# Fitting a minibinder to a YecA family protein

The surface this minibinder covers is a mostly helical face of a YecA family protein from Alteromonadaceae, where acidic side chains mix with hydrophobic ones. The binder lays its second helix across it.

Target sequence: MSDVTLPDYDDFDFLLQNNKLPCSASEVHGILCGSICGGMSEASREWLSIVRDFCLDGESVPEDVVSAMINLYKATFEQLKDGQLAFQIYLPEDDVSLTERAETLIEWLNGFLSSIGVQSVNLQAADEEIREAFQDLVAISKMDTELEETEENFQSFEEIVEYIRITAILCFGEFGDALPEDLPNKPTLH

Starting binder: MDDDLIEEMEKQFKEDEEELEKILNRSDDGDDDEESFWLEIRIYRLIFKLKLYRVLPKFFRRR

Computed backbone of the complex, before any changes:
Amino acid sequence: MSDVTLPDYDDFDFLLQNNKLPCSASEVHGILCGSICGGMSEASREWLSIVRDFCLDGESVPEDVVSAMINLYKATFEQLKDGQLAFQIYLPEDDVSLTERAETLIEWLNGFLSSIGVQSVNLQAADEEIREAFQDLVAISKMDTELEETEENFQSFEEIVEYIRITAILCFGEFGDALPEDLPNKPTLH
Amino acid sequence: MDDDLIEEMEKQFKEDEEELEKILNRSDDGDDDEESFWLEIRIYRLIFKLKLYRVLPKFFRRR
Repeated sequence: MSDVTLPDYDDFDFLLQNNKLPCSASEVHGILCGSICGGMSEASREWLSIVRDFCLDGESVPEDVVSAMINLYKATFEQLKDGQLAFQIYLPEDDVSLTERAETLIEWLNGFLSSIGVQSVNLQAADEEIREAFQDLVAISKMDTELEETEENFQSFEEIVEYIRITAILCFGEFGDALPEDLPNKPTLH
Repeated sequence: MDDDLIEEMEKQFKEDEEELEKILNRSDDGDDDEESFWLEIRIYRLIFKLKLYRVLPKFFRRR
């Protein structure tokens, strides 16, 4: 059982919308990823308060939504700790407009940056490579999302997504919670 | 977004390209699977950083 997939994006996003929560599936996933990549343990539920505060305006989360978020958290944690690059960023399928996908990517990214910031990672002591990667993520978060649907822009978008994905994996390696022996060791020279 | 940002990105692109070439030209003298895995992640990131810096500036121009 080596491959973990996330729940269907549209199903999760519909669950949020059906419960009238003011956040997207991507924004939630970004917050969960920032928590994990910043060192939060697999068993922790502390990410729930972060979700409430950052994208739900402090609203309580219905129990069926909490259960779905717990499942998303566990699947995401498994993708990151698997070490086979299985991790994927939670975005709508490519049958929506490129502008919508880009807007959703920025929501993911803002959630990631906010959440990993809460984890009190020592960025100043981190490898220069990590600090540069964060600067890149901040720059991406400010891009214009109204993208003309050209073949070039579809390719450029996918390259941006891949950069973000790789950076999240690297952050997990640097700051992530220590796991049992079935993972490669954390990077020790960064 | 101004010309100074674009100029800085172009400078960093050149530096990263040189860094990547150095890494790719080194002999593999390690057989530690941990170091090999994370080295591959770092190389992969540098490759996509070069791609990012080539494409990202066009999404800050408004004209």

Every structure and binding outcome here comes from computation, with nothing measured. Each trial mutates the template, meaning the best design so far. Residues numbered up to 63 are the binder's, and higher numbers are the target's.

## p.Ile41Tyr/p.Arg45Gln/p.Val55Leu/p.Phe59Leu

Binder Ile41 rests on target Ile169, and Val55 on Ser156 and Ile160. Arg45 forms salt bridges with Glu129 and Asp136, while Phe59 nestles among Met143, Leu147 and Ile160. Are these mutations positive, negative or null for affinity?

Strongly negative, the prediction says. No reliable pose emerges. Losing arginine's charge could matter, but so could any of the other changes.

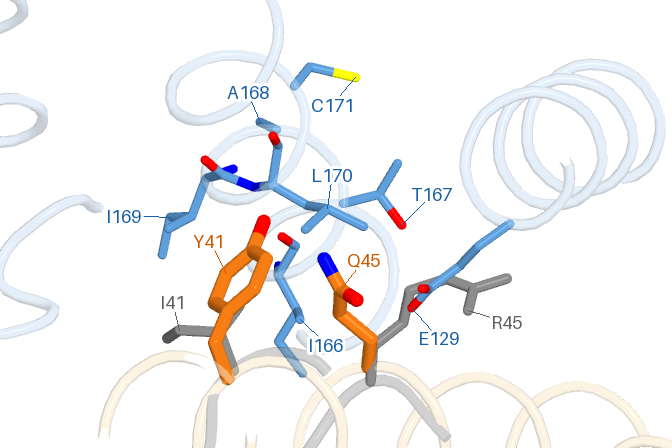
Binder p.Arg45Gln and p.Ile41Tyr, laid onto the template's pose near target Glu129, Ile166 and Ile169, with old side chains gray, new ones orange and target residues blue. Only one of the repeated predictions is pictured each time, with dashes for its possible hydrogen bonds; the text counts only contacts that most of the models share.

## p.Leu52Phe/p.Phe60Asn

Leu52 sits against target Asp136, Ile140 and Tyr163, and Phe60 against Lys142 and Met143. What would you expect from this pair?

Expect much weaker binding, with no dependable placement. A rigid ring may crowd the space that leucine fills, although the polar Asn60 could contribute too.

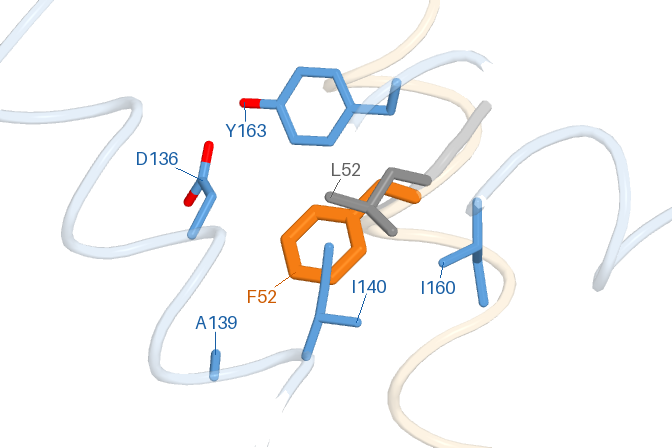
Binder p.Leu52Phe beside target Asp136, Ile140 and Tyr163.

## p.Arg45Tyr/p.Leu56Trp

Besides its salt bridges, Arg45 hydrogen-bonds to target Tyr163. Leu56 touches Ala139, Ile140 and Met143. Does this pair damage the interface?

Yes, predicted binding suffers. Tyr45 keeps the hydrogen bond and reaches Leu170 but gives up the salt bridges. Trp56 retains only Ala139, and Phe59 loses Met143 and its backbone bond to Asp144, suggesting that the bulky tryptophan unsettles this end.

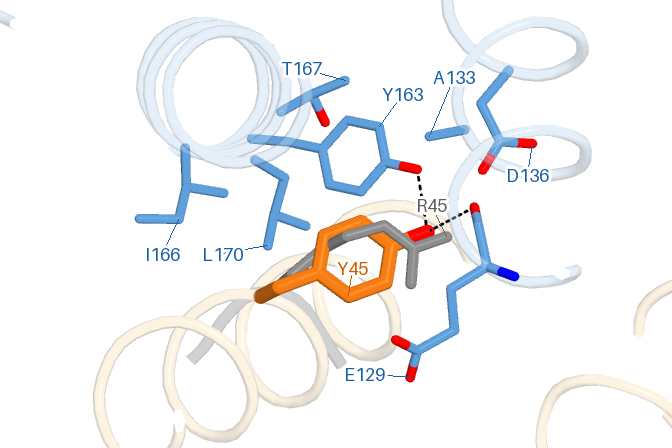
Binder p.Arg45Tyr among target Glu129, Asp136, Tyr163 and Leu170.

## p.Phe37Val/p.Phe59Leu

Phe37 leans on target Pro184, while Phe59 fills its site beside Met143 at the helix's other end. True or false: these mutations weaken the binder.

True, and the predicted loss is large, leaving no credible pose. Both swaps trade a ring for a smaller side chain. Leu59 also featured in the first trial, which makes it a suspect without proving the case.

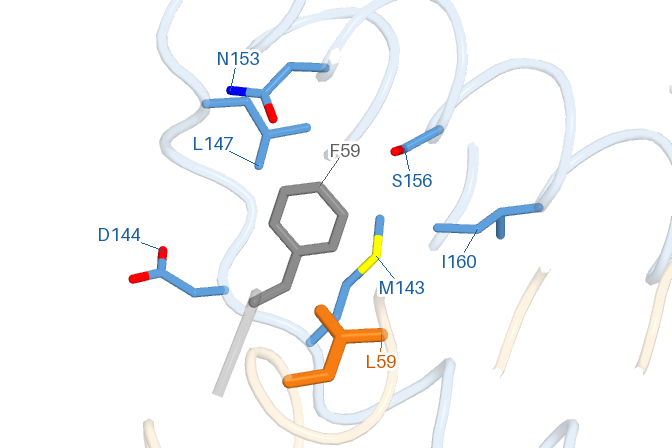
Binder p.Phe59Leu near target Met143, Leu147 and Ile160.

## p.Glu34Tyr/p.Trp38Asn

Glu34 only grazes target Asn185, and Trp38 lies over Gly173. Is this pair expected to increase affinity?

No, a steep decrease is expected, and the binder finds no convincing position. Glycine leaves room for a broad ring to lie against a helix, which asparagine probably cannot imitate. Tyr34's share is unknown.

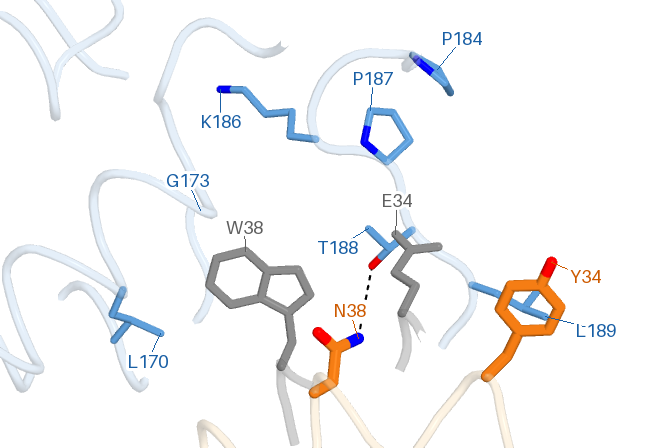
Binder p.Trp38Asn and p.Glu34Tyr near target Gly173 and Pro184.

## p.Arg42Phe/p.Lys58Tyr

Arg42 forms a salt bridge with target Glu129. Lys58 forms one with Glu152 and hydrogen-bonds to Asn153 and Ser156. Is this variant a stronger binder?

No, it is predicted to be far weaker, with no trustworthy pose. Removing two positive charges opposite acidic residues is a plausible cause.

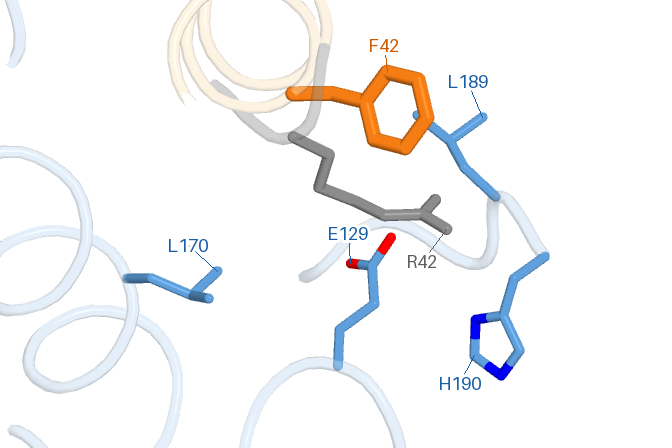
Binder p.Arg42Phe near target Glu129 and Leu170.

## p.Phe48Ala/p.Phe60Leu

Phe48 spans target Glu159, Glu162, Tyr163 and Ile166, and Phe60 covers Lys142 and Met143. Would you rate this pair positive, negative or null for affinity?

Null, by prediction, so the template stays. Ala48 keeps only Tyr163, and Leu60 only Lys142. Apparently neither ring is essential, despite all the surface they touch.

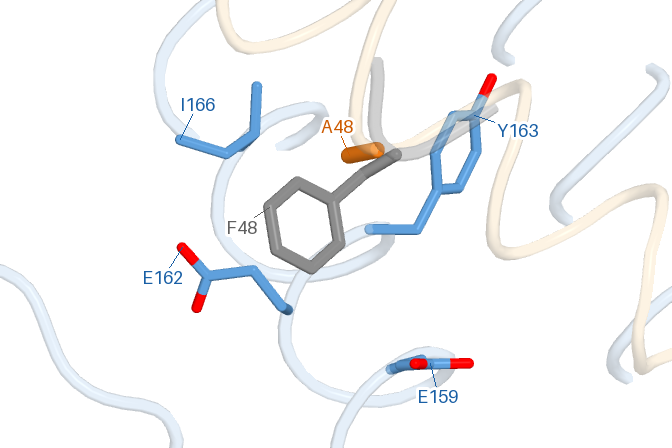
Binder p.Phe48Ala opposite target Glu159, Glu162, Tyr163 and Ile166.

## p.Phe37Tyr/p.Glu40Leu/p.Arg45Trp/p.Lys49Arg

Phe37 touches target Pro184, and Glu40 has no regular partner. Arg45 pairs with Glu129 and Asp136, and Lys49 with Glu132. What would you expect from these together?

Expect stronger binding, and this becomes the template. Trp45 packs against Ala133, Tyr163, Ile166, Thr167 and Leu170, hydrogen-bonding to Tyr163 and Thr167. Arg49 bridges both Glu132 and Asp136. Tyr37 moves to Gly83, while Leu40 stays free.

Tryptophan may fill the hydrophobic site better while Arg49 takes over Asp136, though no mutation is tested alone.

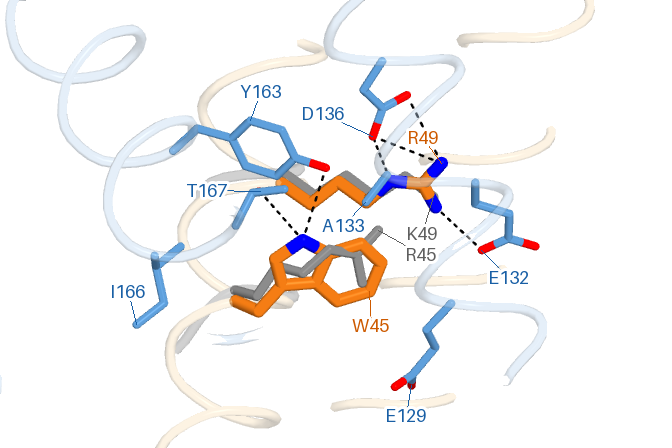
Binder p.Arg45Trp and p.Lys49Arg among target Glu132, Asp136, Tyr163 and Thr167.

## p.Glu35Trp/p.Val55Met/p.Leu56Met/p.Phe59Trp

Glu35 has no lasting contact. Val55, Leu56 and Phe59 together cover the target patch around Ile140, Met143 and Ile160. Do these mutations harm the interface?

Yes, modelled binding suffers badly. Met55 adds Glu159 and Trp59 keeps similar neighbors, but Met56 merely brushes Ala139 and Trp35 finds nothing. Phe59's backbone bond to Asp144 and Lys58's hydrogen bonds disappear, so the bulkier set may prop the helix away.

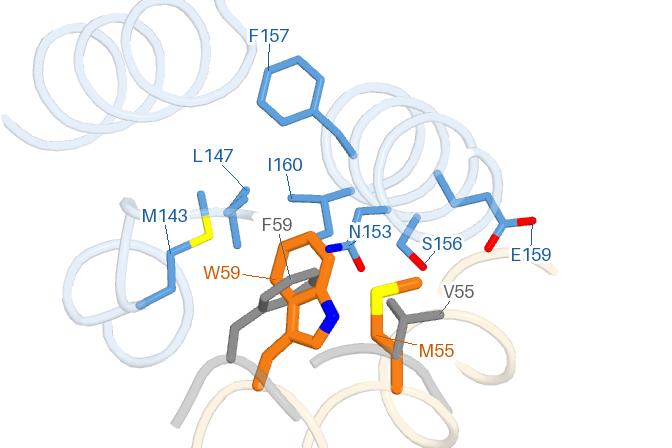
Binder p.Phe59Trp and p.Val55Met near target Met143, Ser156 and Ile160.

## p.Glu35Asp/p.Phe48Leu

Glu35 remains unengaged, and Phe48 meets target Glu159, Glu162 and Tyr163. True or false: this pair makes a weaker binder.

False; predicted binding barely shifts, and the template stands. Asp35 stays free, while Leu48 exchanges Glu159 for Ile166. Again, position 48 seems to manage without a ring.

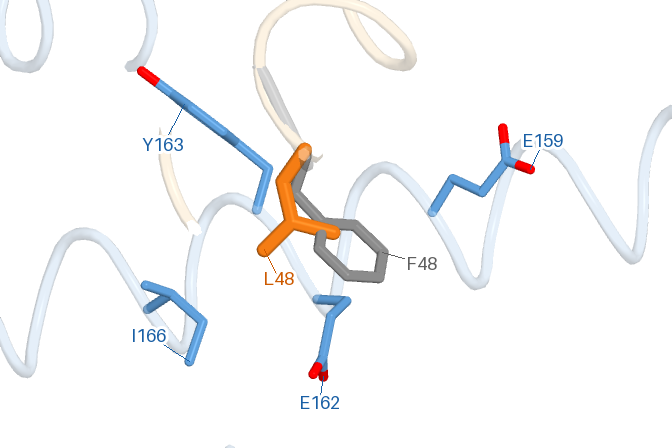
Binder p.Phe48Leu beside target Glu162, Tyr163 and Ile166.

## p.Tyr37His/p.Trp45Tyr/p.Phe48Tyr/p.Phe60Asp

Tyr37 touches target Gly83, Trp45 bonds to Tyr163 and Thr167, Phe48 lies beside Glu162, and Phe60 covers Lys142 and Met143. Should affinity rise?

No, a decrease is expected. His37 hydrogen-bonds to Gln84 and Tyr48 keeps the same neighbors, but Tyr45 loses Thr167 and Asp60 disengages. Those losses, or an added negative charge near an acidic target, could be responsible.

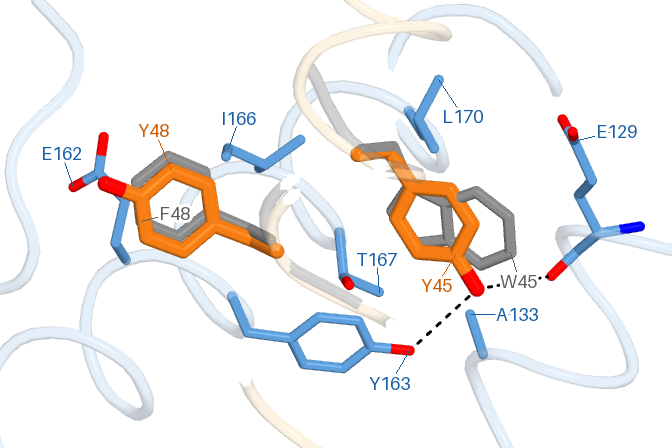
Binder p.Trp45Tyr and p.Phe48Tyr near target Glu162, Tyr163 and Thr167.

## p.Arg49Met/p.Phe59Tyr

Arg49 bridges target Glu132 and Asp136, and Phe59 tucks against Met143, Leu147 and Ile160. Does this variant bind more strongly?

No, it is computed to be much weaker and has no reliable pose. Methionine cannot form salt bridges, and tyrosine brings a hydroxyl into a largely hydrophobic site. Either might be costly.

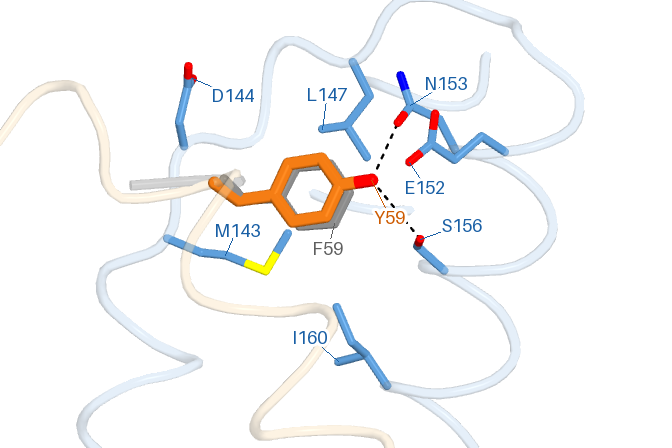
Binder p.Phe59Tyr among target Met143, Leu147 and Ile160.

## p.Glu34Trp/p.Glu35Tyr/p.Lys58Ile/p.Phe60Tyr

Neither glutamate holds the target steadily. Lys58 engages Glu152, Asn153 and Ser156, and Phe60 rests on Lys142 and Met143. Positive, negative or null for affinity?

Negative, in the prediction. Trp34 reaches Leu183 and Pro184, Tyr35 reaches Pro187, and Tyr60 bonds to the backbone of Ala139. Ile58 still touches Glu152 but loses lysine's salt bridge and hydrogen bonds, which may outweigh these peripheral gains.

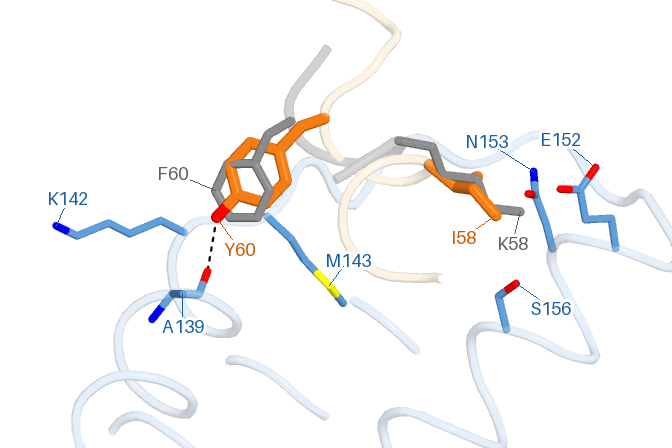
Binder p.Phe60Tyr and p.Lys58Ile near target Ala139, Met143 and Glu152.

## p.Glu34Asp/p.Pro57Ile

Neither Glu34 nor Pro57 has a consistent partner on the target. What would you expect from changing them?

Expect stronger binding, making this the new template. Asp34 touches Pro184, while Ile57 stays free. Arg42 gains salt bridges to Glu128 and Glu132 and Trp45 bonds to Glu132, although Tyr37, Trp38 and Ile41 lose contacts. Replacing proline may regularize the helix, but the contacts do not settle the cause.

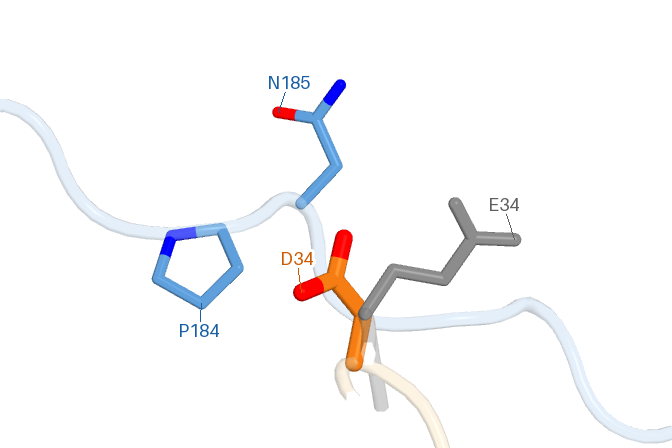
Binder p.Glu34Asp near target Pro184 and Asn185, with the old binder laid onto the new pose.

## p.Phe60Leu/p.Arg62Glu

Phe60 lies on target Lys142 and Met143, while Arg62 has no stable contact. Does this pair damage the interface?

No, predicted binding holds, and the template is kept. Neither new residue engages the target. The pose shifts, trading the recent Arg42 and Trp45 bonds for packing by Tyr37, Trp38 and Ile41. The binder's tip appears forgiving.

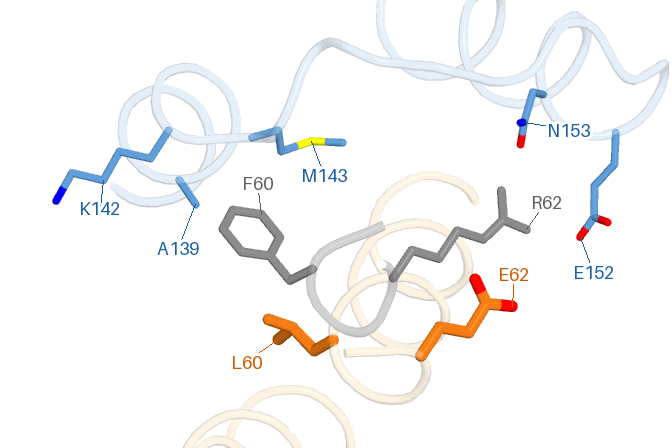
Binder p.Phe60Leu and p.Arg62Glu near target Lys142, Met143 and Glu152.

## p.Lys51Ala/p.Tyr53Phe

Lys51 skims target Glu159, and Tyr53 hydrogen-bonds to Asp136. True or false: these mutations weaken binding.

False; the prediction hardly moves, so neither is carried forward. In a shifted pose, Ala51 sits against Glu159 and Phe53 just grazes Asp136. The lost hydrogen bond seems dispensable, perhaps because Arg49 already serves that aspartate.

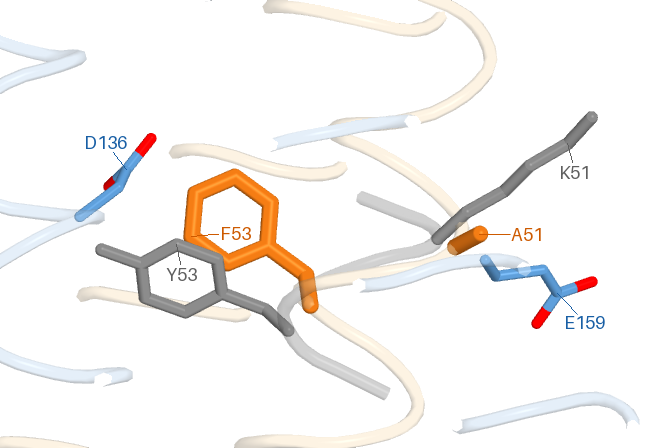
Binder p.Tyr53Phe and p.Lys51Ala opposite target Asp136 and Glu159.

## p.Phe48Ala/p.Tyr53Leu

Phe48 now contacts target Glu162, Tyr163 and Ile166, and Tyr53 still bonds to Asp136. Is affinity expected to increase?

Yes, an increase is expected, and the template takes both mutations. Ala48 touches only Tyr163, and Leu53 leaves the interface. The pose shifts, restoring packing by Tyr37, Trp38 and Ile41. Similar shifts brought no gain in the previous two trials, so contacts alone do not explain this one.

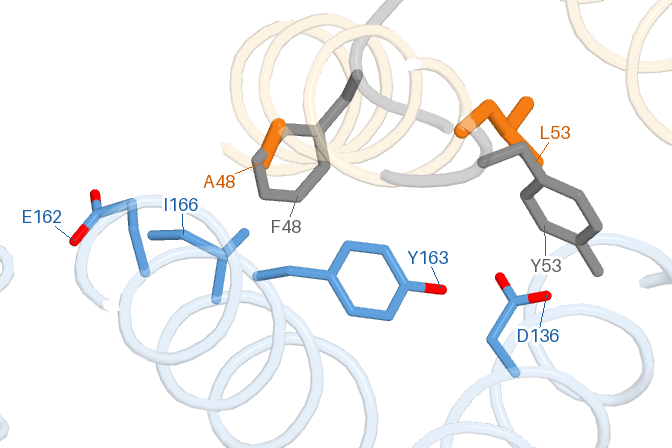
Binder p.Phe48Ala and p.Tyr53Leu near target Asp136, Tyr163 and Ile166.

## p.Asp31Leu/p.Ile41Val

Asp31 sits in a binder loop without a steady partner. Ile41 meets target Leu85, Ile169 and Leu170. Is this variant a stronger binder?

Yes, it is predicted to be stronger, and it becomes the template. Val41 keeps Ile169 and Leu170, while Tyr37 leaves Pro184 and picks up Leu85. Valine may make room for that ring. Leu31 remains unengaged, but removing its negative charge could also help.

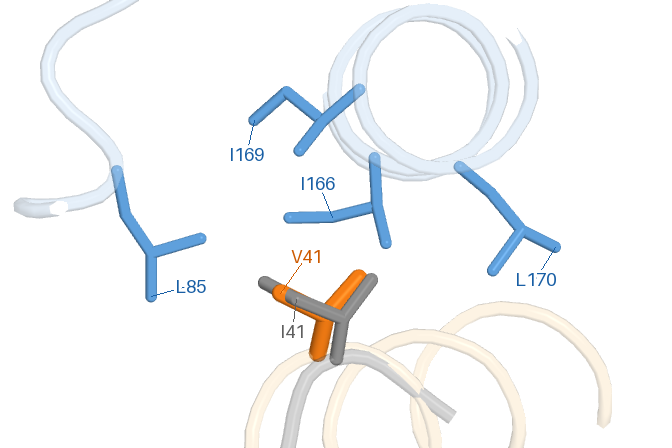
Binder p.Ile41Val beside target Leu85, Ile169 and Leu170.

## What this target wants

The last template is the best overall, with a confidently modelled interface and far stronger predicted binding than the start. It carries p.Asp31Leu/p.Glu34Asp/p.Phe37Tyr/p.Glu40Leu/p.Ile41Val/p.Arg45Trp/p.Phe48Ala/p.Lys49Arg/p.Tyr53Leu/p.Pro57Ile.

Final binder: MDDDLIEEMEKQFKEDEEELEKILNRSDDGLDDDESYWLLVRIYWLIARLKLLRVLIKFFRRR

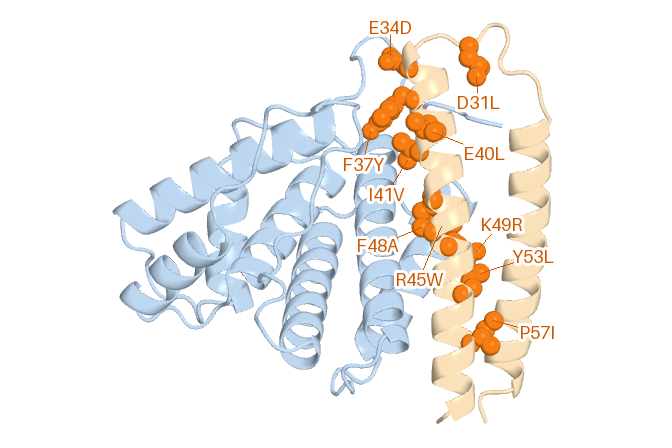
The final complex, with the target pale blue, the binder pale orange and side chains that differ from the start as orange spheres.

Because mutations always came in groups, preferences at single positions are inferences. The predictions favor a hydrophobic stripe along the binder's second helix. Trp45 lies at its center, against target Tyr163, Ile166, Thr167 and Leu170. At one end, aromatic Tyr37 and Trp38 and compact Val41 cover Leu85, Ile169 and Gly173. At the other, aliphatic Leu52, Val55 and Leu56 join Phe59 over Ile140, Met143 and Ile160.

They also favor positive charges alongside that stripe: binder Arg42 for Glu129, Arg49 for Glu132 and Asp136, and Lys58 for Glu152. Position 48 can be small, position 53 needs no hydrogen bond, and position 60 tolerates leucine.

The changes to avoid are those that accompany predicted losses: replacing Phe59, shrinking Trp38, enlarging positions 52, 55 or 56, and removing the charge at 42, 49 or 58.